# Editing a minibinder against Hypoxic response protein 1

The target is Hypoxic response protein 1 from Nitrosocosmicus.

Target sequence: MSIDSIGITNLMNKNIIVAEQNVNLIGVSRIMSNNNIGCVVIVDNLNTRKPIGIITERDVIRTIGMLQPHQMVVPVREHMSHPLITLSSKATIADAMKLMYERKIRRVIILENDKLAGILTDKDIFRYLVENKDLLSTVIASNLPIPENQLKQDISHFWFINTFIE

Starting binder: SEQRREMRKLARYLMKLVLRFLGVKRDGELTEKRRRFIDAVKKTLQELFGLSEEEADEIFREAKREL

Every structure and binding outcome here is a computer prediction, with nothing measured at the bench.

1. How does Y13K+V18A affect the binder's affinity for the target? Prediction: affinity decreases. In the starting design, Y13 on the binder's first helix rests against target M32 and S33 and hydrogen-bonds to E57, while binder V18 only grazes target I64. The variant has no reliable bound position. Lysine could in principle pair with E57, but may be a poor substitute for the ring's broad surface. The V18A edit could also contribute.

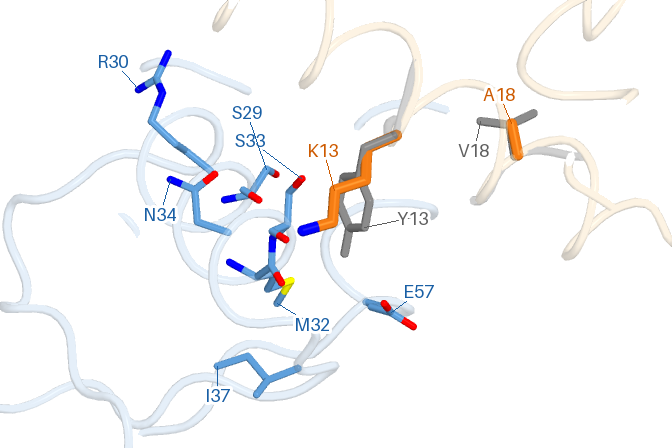
Y13K+V18A overlaid on the earlier pose, with old side chains in gray, new ones in orange, and target residues including M32, S33 and E57 in blue. Only one of the repeated predictions is pictured each time, with dashes for its possible hydrogen bonds; the text goes by what most predictions agree on, which may be fewer bonds.

2. Does F21W+L48F give the target a stronger partner than the current lead, the starting design? Prediction: no, a weaker one. Binder F21 touches target I61, and L48, on the binder's second helix, meets target P69 and M72. Both replacements are hydrophobic but bulkier. Crowding is plausible, though the variant's placement is too uncertain to show it.

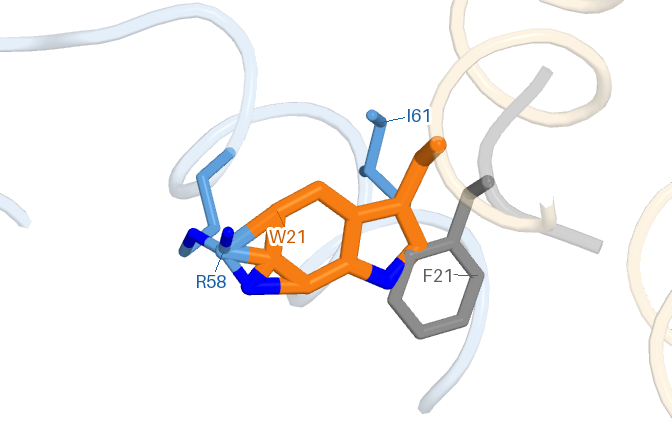
F21W beside target R58 and I61.

3. Is the L17Y variant likely to gain or lose affinity? Prediction: likely to lose it. Binder L17 nestles against target E57 and I61, and with tyrosine there, no convincing complex emerges. Since this is the only edit, it suggests that a long ring with a polar tip fits the spot poorly.

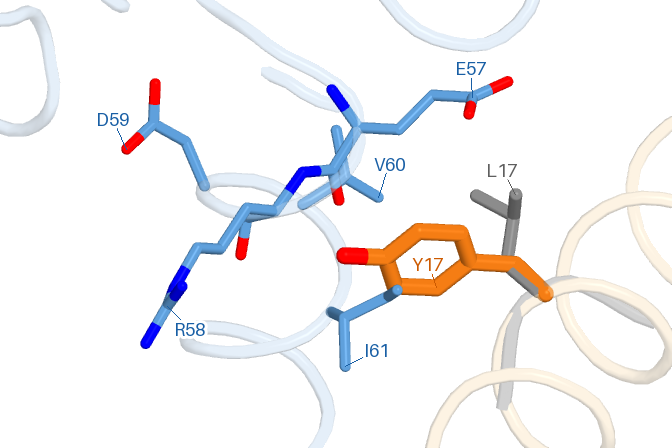
L17Y overlaid on the earlier pose, near target E57, V60 and I61.

4. What happens to binding with Y13S+F21W+F37T+E47V? Prediction: it likely goes down. All four binder positions touch the target in the current lead: Y13 at M32, S33 and E57, F21 at I61, F37 at G65 and E47 at P69. Trading two rings for small polar side chains probably removes useful surface, but the variant cannot be placed reliably and no single edit can be blamed.

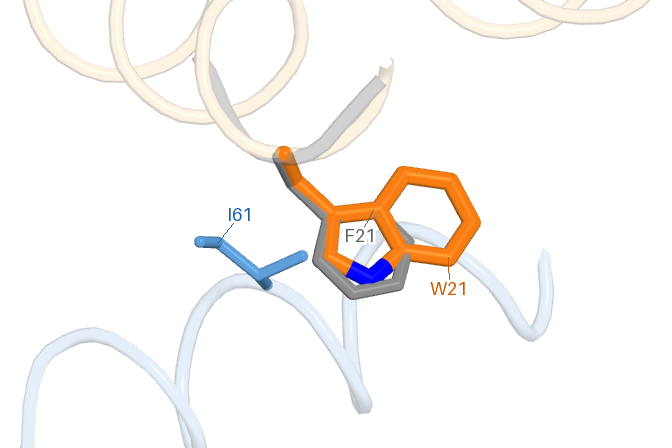
F21W superimposed on the earlier pose, beside target I61.

5. Is L14T+V18L deleterious to binding? Prediction: yes, deleterious. Binder L14 leans on target I64, which binder V18 just brushes. Threonine is shorter and more polar than leucine, and a larger residue at 18 may not make up for it. There is no dependable structure of the variant against which to check that idea.

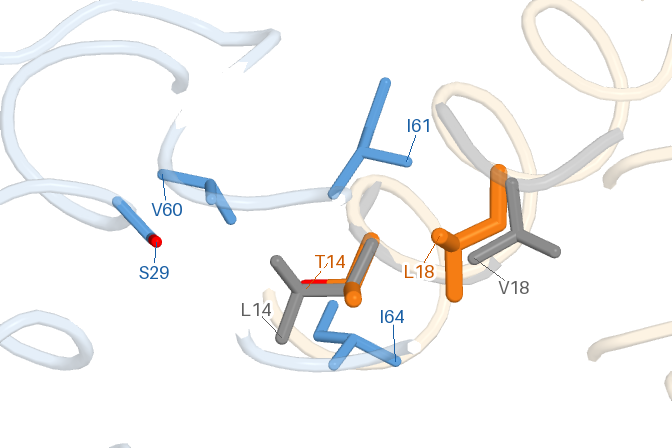
L14T+V18L on the earlier pose, with target S29, V60, I61 and I64.

6. True or false: relative to the current lead, L14F+T44A would favor binding? Prediction: false; it would disfavor binding. These edits enlarge the binder side chain facing target I64 and shrink the one touching target P69. The resulting pose is uncertain, so crowding at 14 and lost contact at 44 both remain possible causes.

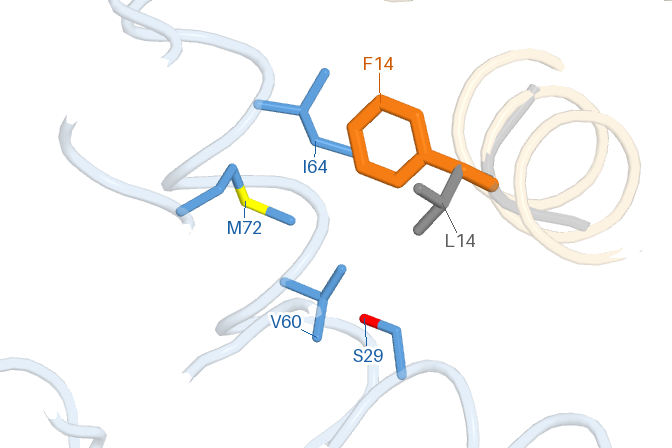
L14F overlaid on the earlier pose, among target S29, V60, I64 and M72.

7. What effect does L48M+F49E have on affinity? Prediction: affinity decreases. Binder L48 lies against target P69 and M72, whereas its neighbor F49 makes no consistent contact with the target. The variant finds no clear docking position. Perhaps a charge at 49 disturbs the binder's own packing, or flexible methionine fills leucine's place less well.

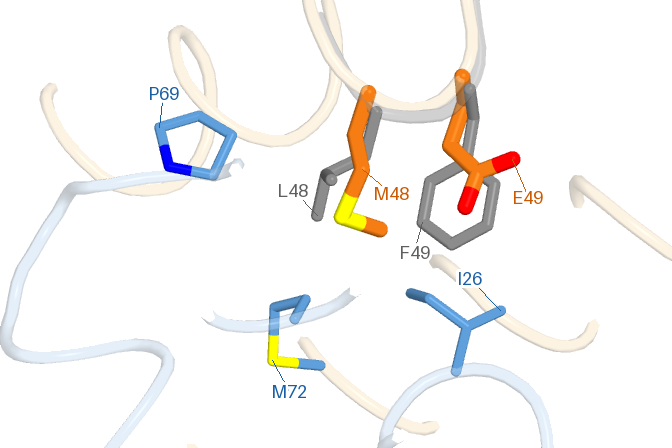
L48M+F49E on the earlier pose, near target I26, P69 and M72.

8. Would L17V+V18N+A40L+E47L make a stronger partner for the target? Prediction: no, a weaker one. The first two edits shorten the side chain against target E57 and I61 and put a polar amide near I64. The other two alter the contacts with target L67 and P69. With four edits and no trustworthy pose, the cause stays unresolved.

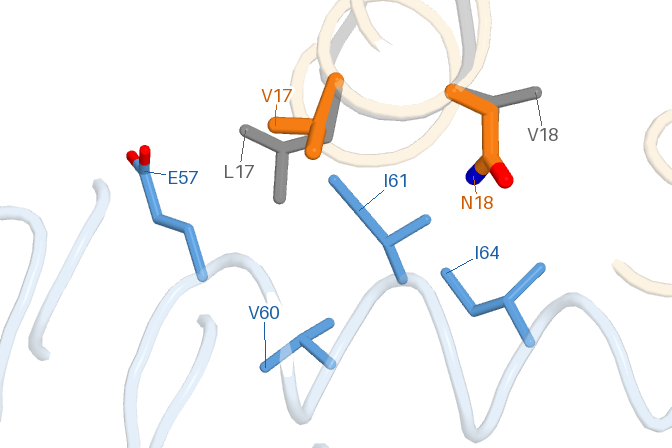
L17V+V18N superimposed on the earlier pose, with target E57, V60, I61 and I64.

9. Should we expect T44N to gain or lose affinity? Prediction: likely to gain a great deal. Binder T44 sits against target P69. Asparagine keeps that contact and adds a hydrogen bond to the backbone of target I64, although binder L14 loses its contact with I64. The amide reaches farther than threonine's hydroxyl, which probably lets it anchor the second helix to the target's main chain. This variant becomes the current lead.

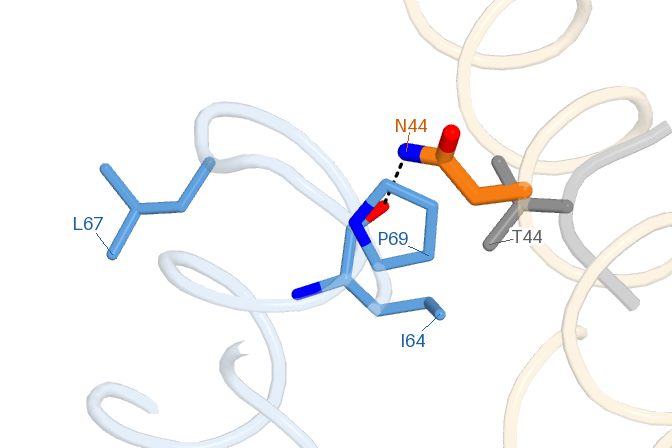
T44N with target I64, L67 and P69.

10. How does binding respond when F37Y is added? Prediction: it likely goes down. In the current lead, binder F37 covers target I61, G65 and M66. Tyrosine keeps the last two contacts but exchanges packing against I61 for a hydrogen bond to its backbone. That bond may not repay the lost packing and the cost of taking a hydroxyl out of water. F37 stays.

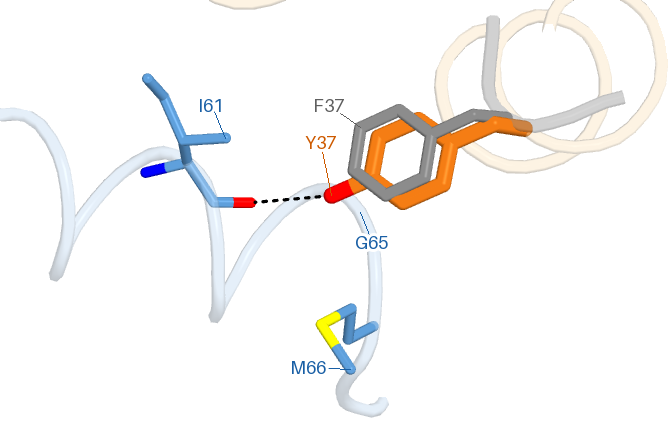
F37Y with target I61, G65 and M66.

11. Is L17Y deleterious now that the binder carries N44? Prediction: yes, severely. Binder L17 now contacts target V60 as well as E57 and I61, and the tyrosine variant again lacks a credible bound pose. The same edit losing in two backgrounds strengthens the inference that this largely hydrophobic patch suits a compact aliphatic side chain.

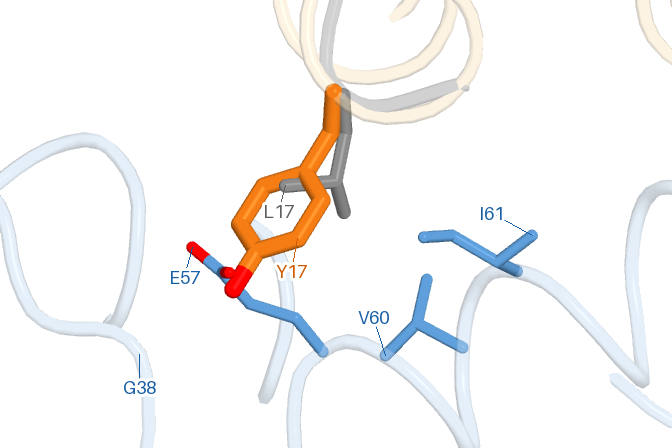
L17Y on the earlier pose, near target G38, E57, V60 and I61.

12. True or false: L17I+F21G would favor binding over the current lead? Prediction: true. Isoleucine preserves leucine's contacts with target E57, V60 and I61. Glycine gives up the ring that lay on target I61 and only skims I61, H157 and F160. Elsewhere, binder Y13 regains the hydrogen bond to target E57 seen at the start. Less bulk at 21 may let the first helix settle better, but the two edits' effects cannot be separated. Both are carried forward.

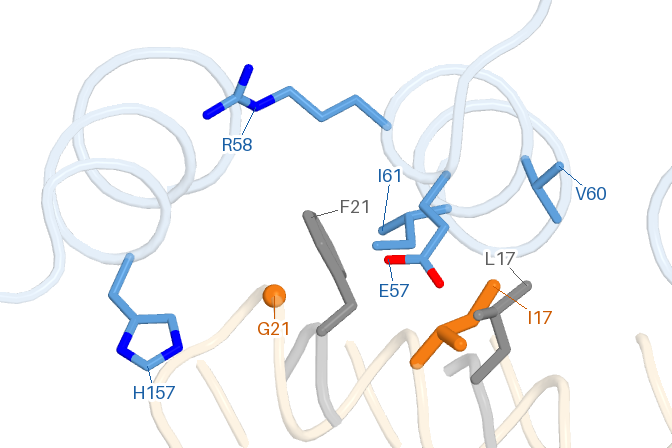
L17I+F21G with target E57, V60, I61 and H157.

13. How does Y13F+A40R change affinity? Prediction: there is no discernible effect. Phenylalanine still rests on target M32 and S33 but has no hydroxyl to offer E57. Binder A40 hardly reaches target I64 and G65, whereas the long arginine hydrogen-bonds to the G65 backbone. The lost and gained bonds may cancel, or neither may matter much. The current lead is unchanged.

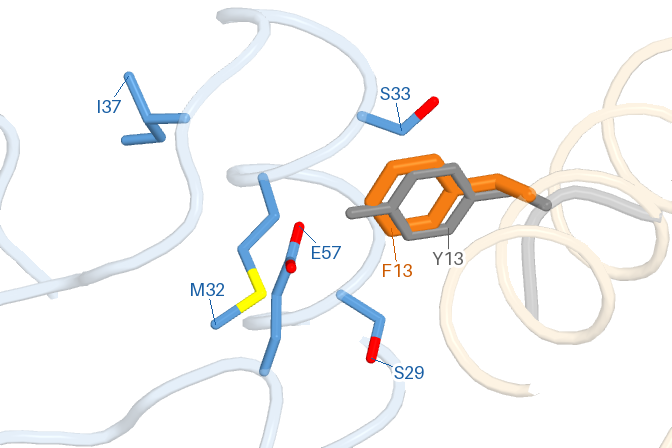
Y13F near target M32, S33 and E57.

14. Does K33R give the target a stronger partner? Prediction: no, an equivalent one. Binder K33 lies against target I165, near the end of the chain, while arginine makes only glancing contact with I165 and E166. The edit keeps the positive charge, and this contact seems to matter little. The current lead keeps K33.

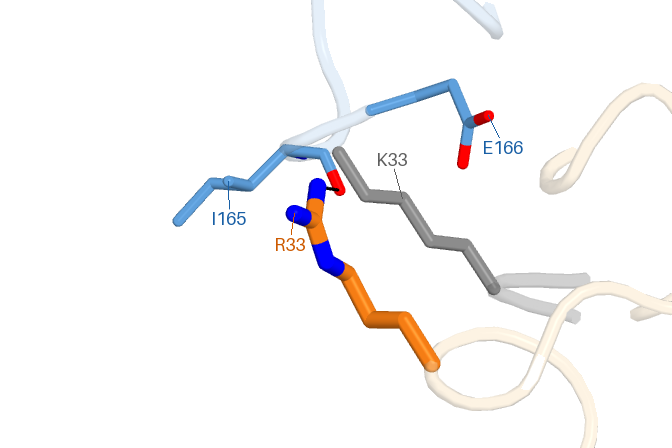
K33R beside target I165 and E166.

15. Is L10E+Y13F+R20K+A40R likely to gain or lose affinity? Prediction: likely to gain. Binder L10 touches target S29 and R30; glutamate instead lies along I26 and R30 and forms a salt bridge with R30. Binder F13 gives up the bond to target E57 and meets R30 and S33. Binder K20 retains the salt bridge to target E57, and R40 again bonds to the target's G65 backbone. Binder L14 also picks up target S29 and M72, and binder I17 picks up S29. Since Y13F+A40R was neutral, the new charge pair is an appealing explanation, though L10E is never tested alone. All four edits enter the current lead.

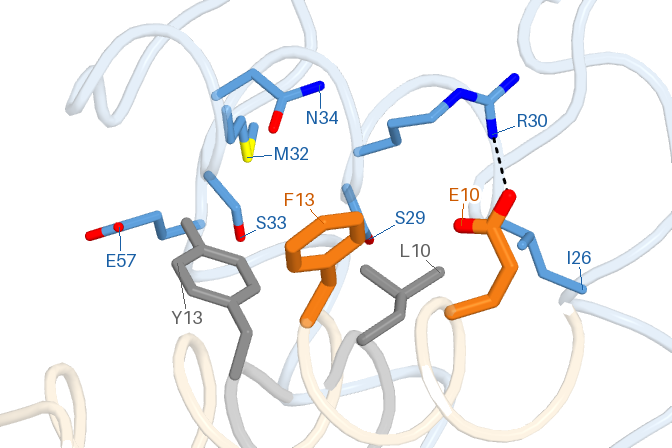
L10E+Y13F with target I26, S29, R30, S33 and E57.

16. What happens to binding in the L14S+L45F variant? Prediction: it likely drops sharply. Binder L14 contacts target S29 and M72, and binder L45 presses on target I64. Serine could leave a gap at the first site, while phenylalanine could overfill the second. The variant has no well-defined pose to distinguish these possibilities, and it is set aside.

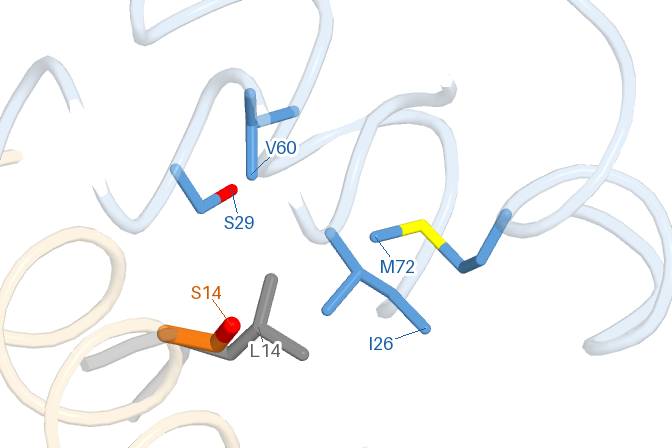
L14S overlaid on the earlier pose, among target I26, S29, V60 and M72.

17. Does F37N harm binding? Prediction: yes, it is strongly deleterious. The binder's F37 ring spans target I61, G65 and M66, and with asparagine the complex can no longer be modelled with confidence. Glycine's lack of a side chain probably leaves a surface that a flat, nonpolar ring covers well and a small amide cannot. The milder loss with tyrosine, a ring with added polarity, fits that reading.

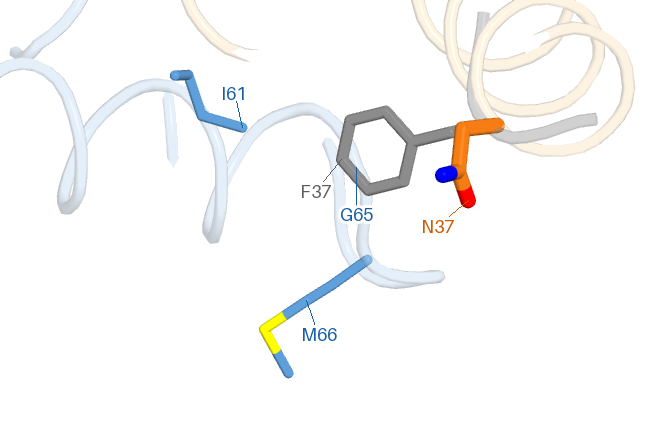
F37N facing target I61, G65 and M66.

18. True or false: E10K+K20E+R40K+L45M would favor binding? Prediction: false; it would greatly disfavor binding. In the current lead, binder E10 pairs with target R30 and binder K20 with target E57. Reversing both charges would put like beside like, so repulsion is a reasonable guess. However, the other edits alter the contacts with target G65 and I64, and the variant's placement is unreliable.

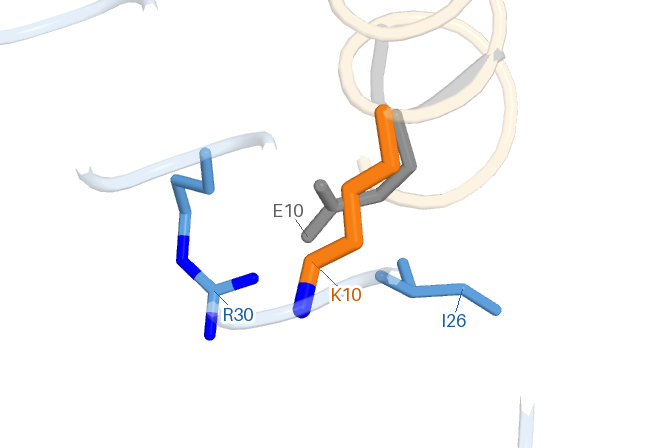
E10K superimposed on the earlier pose, near target I26 and R30.

The best design overall comes from trial 15 and carries L10E+Y13F+L17I+R20K+F21G+A40R+T44N. Its interface is modelled with confidence, and it is predicted to bind far better than the starting design.

Final binder: SEQRREMRKEARFLMKIVLKGLGVKRDGELTEKRRRFIDRVKKNLQELFGLSEEEADEIFREAKREL

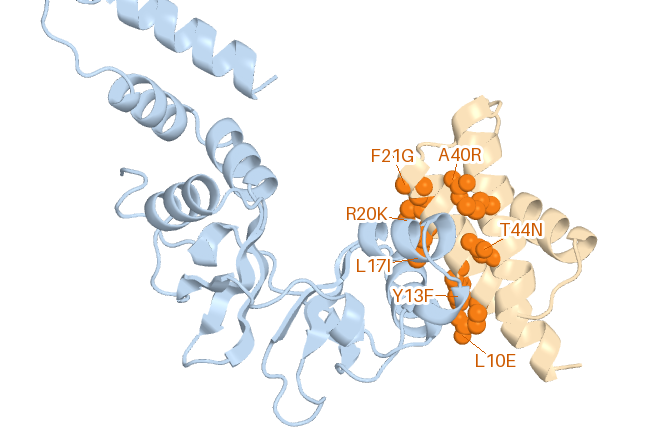
The whole final complex, with the target in pale blue, the binder in pale orange, and side chains that differ from the start as orange spheres.

So what does this target want? On the binder's second helix, the predictions favor asparagine at 44, bonded to the backbone of target I64, and phenylalanine at 37, covering target I61, G65 and M66. Single edits support both choices. Around them, the binder's hydrophobic V41, L45, L48 and F49 meet a patch formed by target I64, I26 and M72. Binder R40 reaches the target's G65 backbone, though its own benefit is unproven.

On the first helix, the predictions favor isoleucine or leucine at 17 against target V60 and I61. Evidence from combined edits also points to leucine at 14, an aromatic ring at 13, little bulk at 21, and complementary charges: negative at 10 for target R30, and positive at 20 for target E57.

The clearest things to avoid are tyrosine at binder position 17 and polar replacements at 37. Reversed charges at 10 and 20, tryptophan at 21 and replacements for L14 also look unfavorable, although each appears only alongside other edits.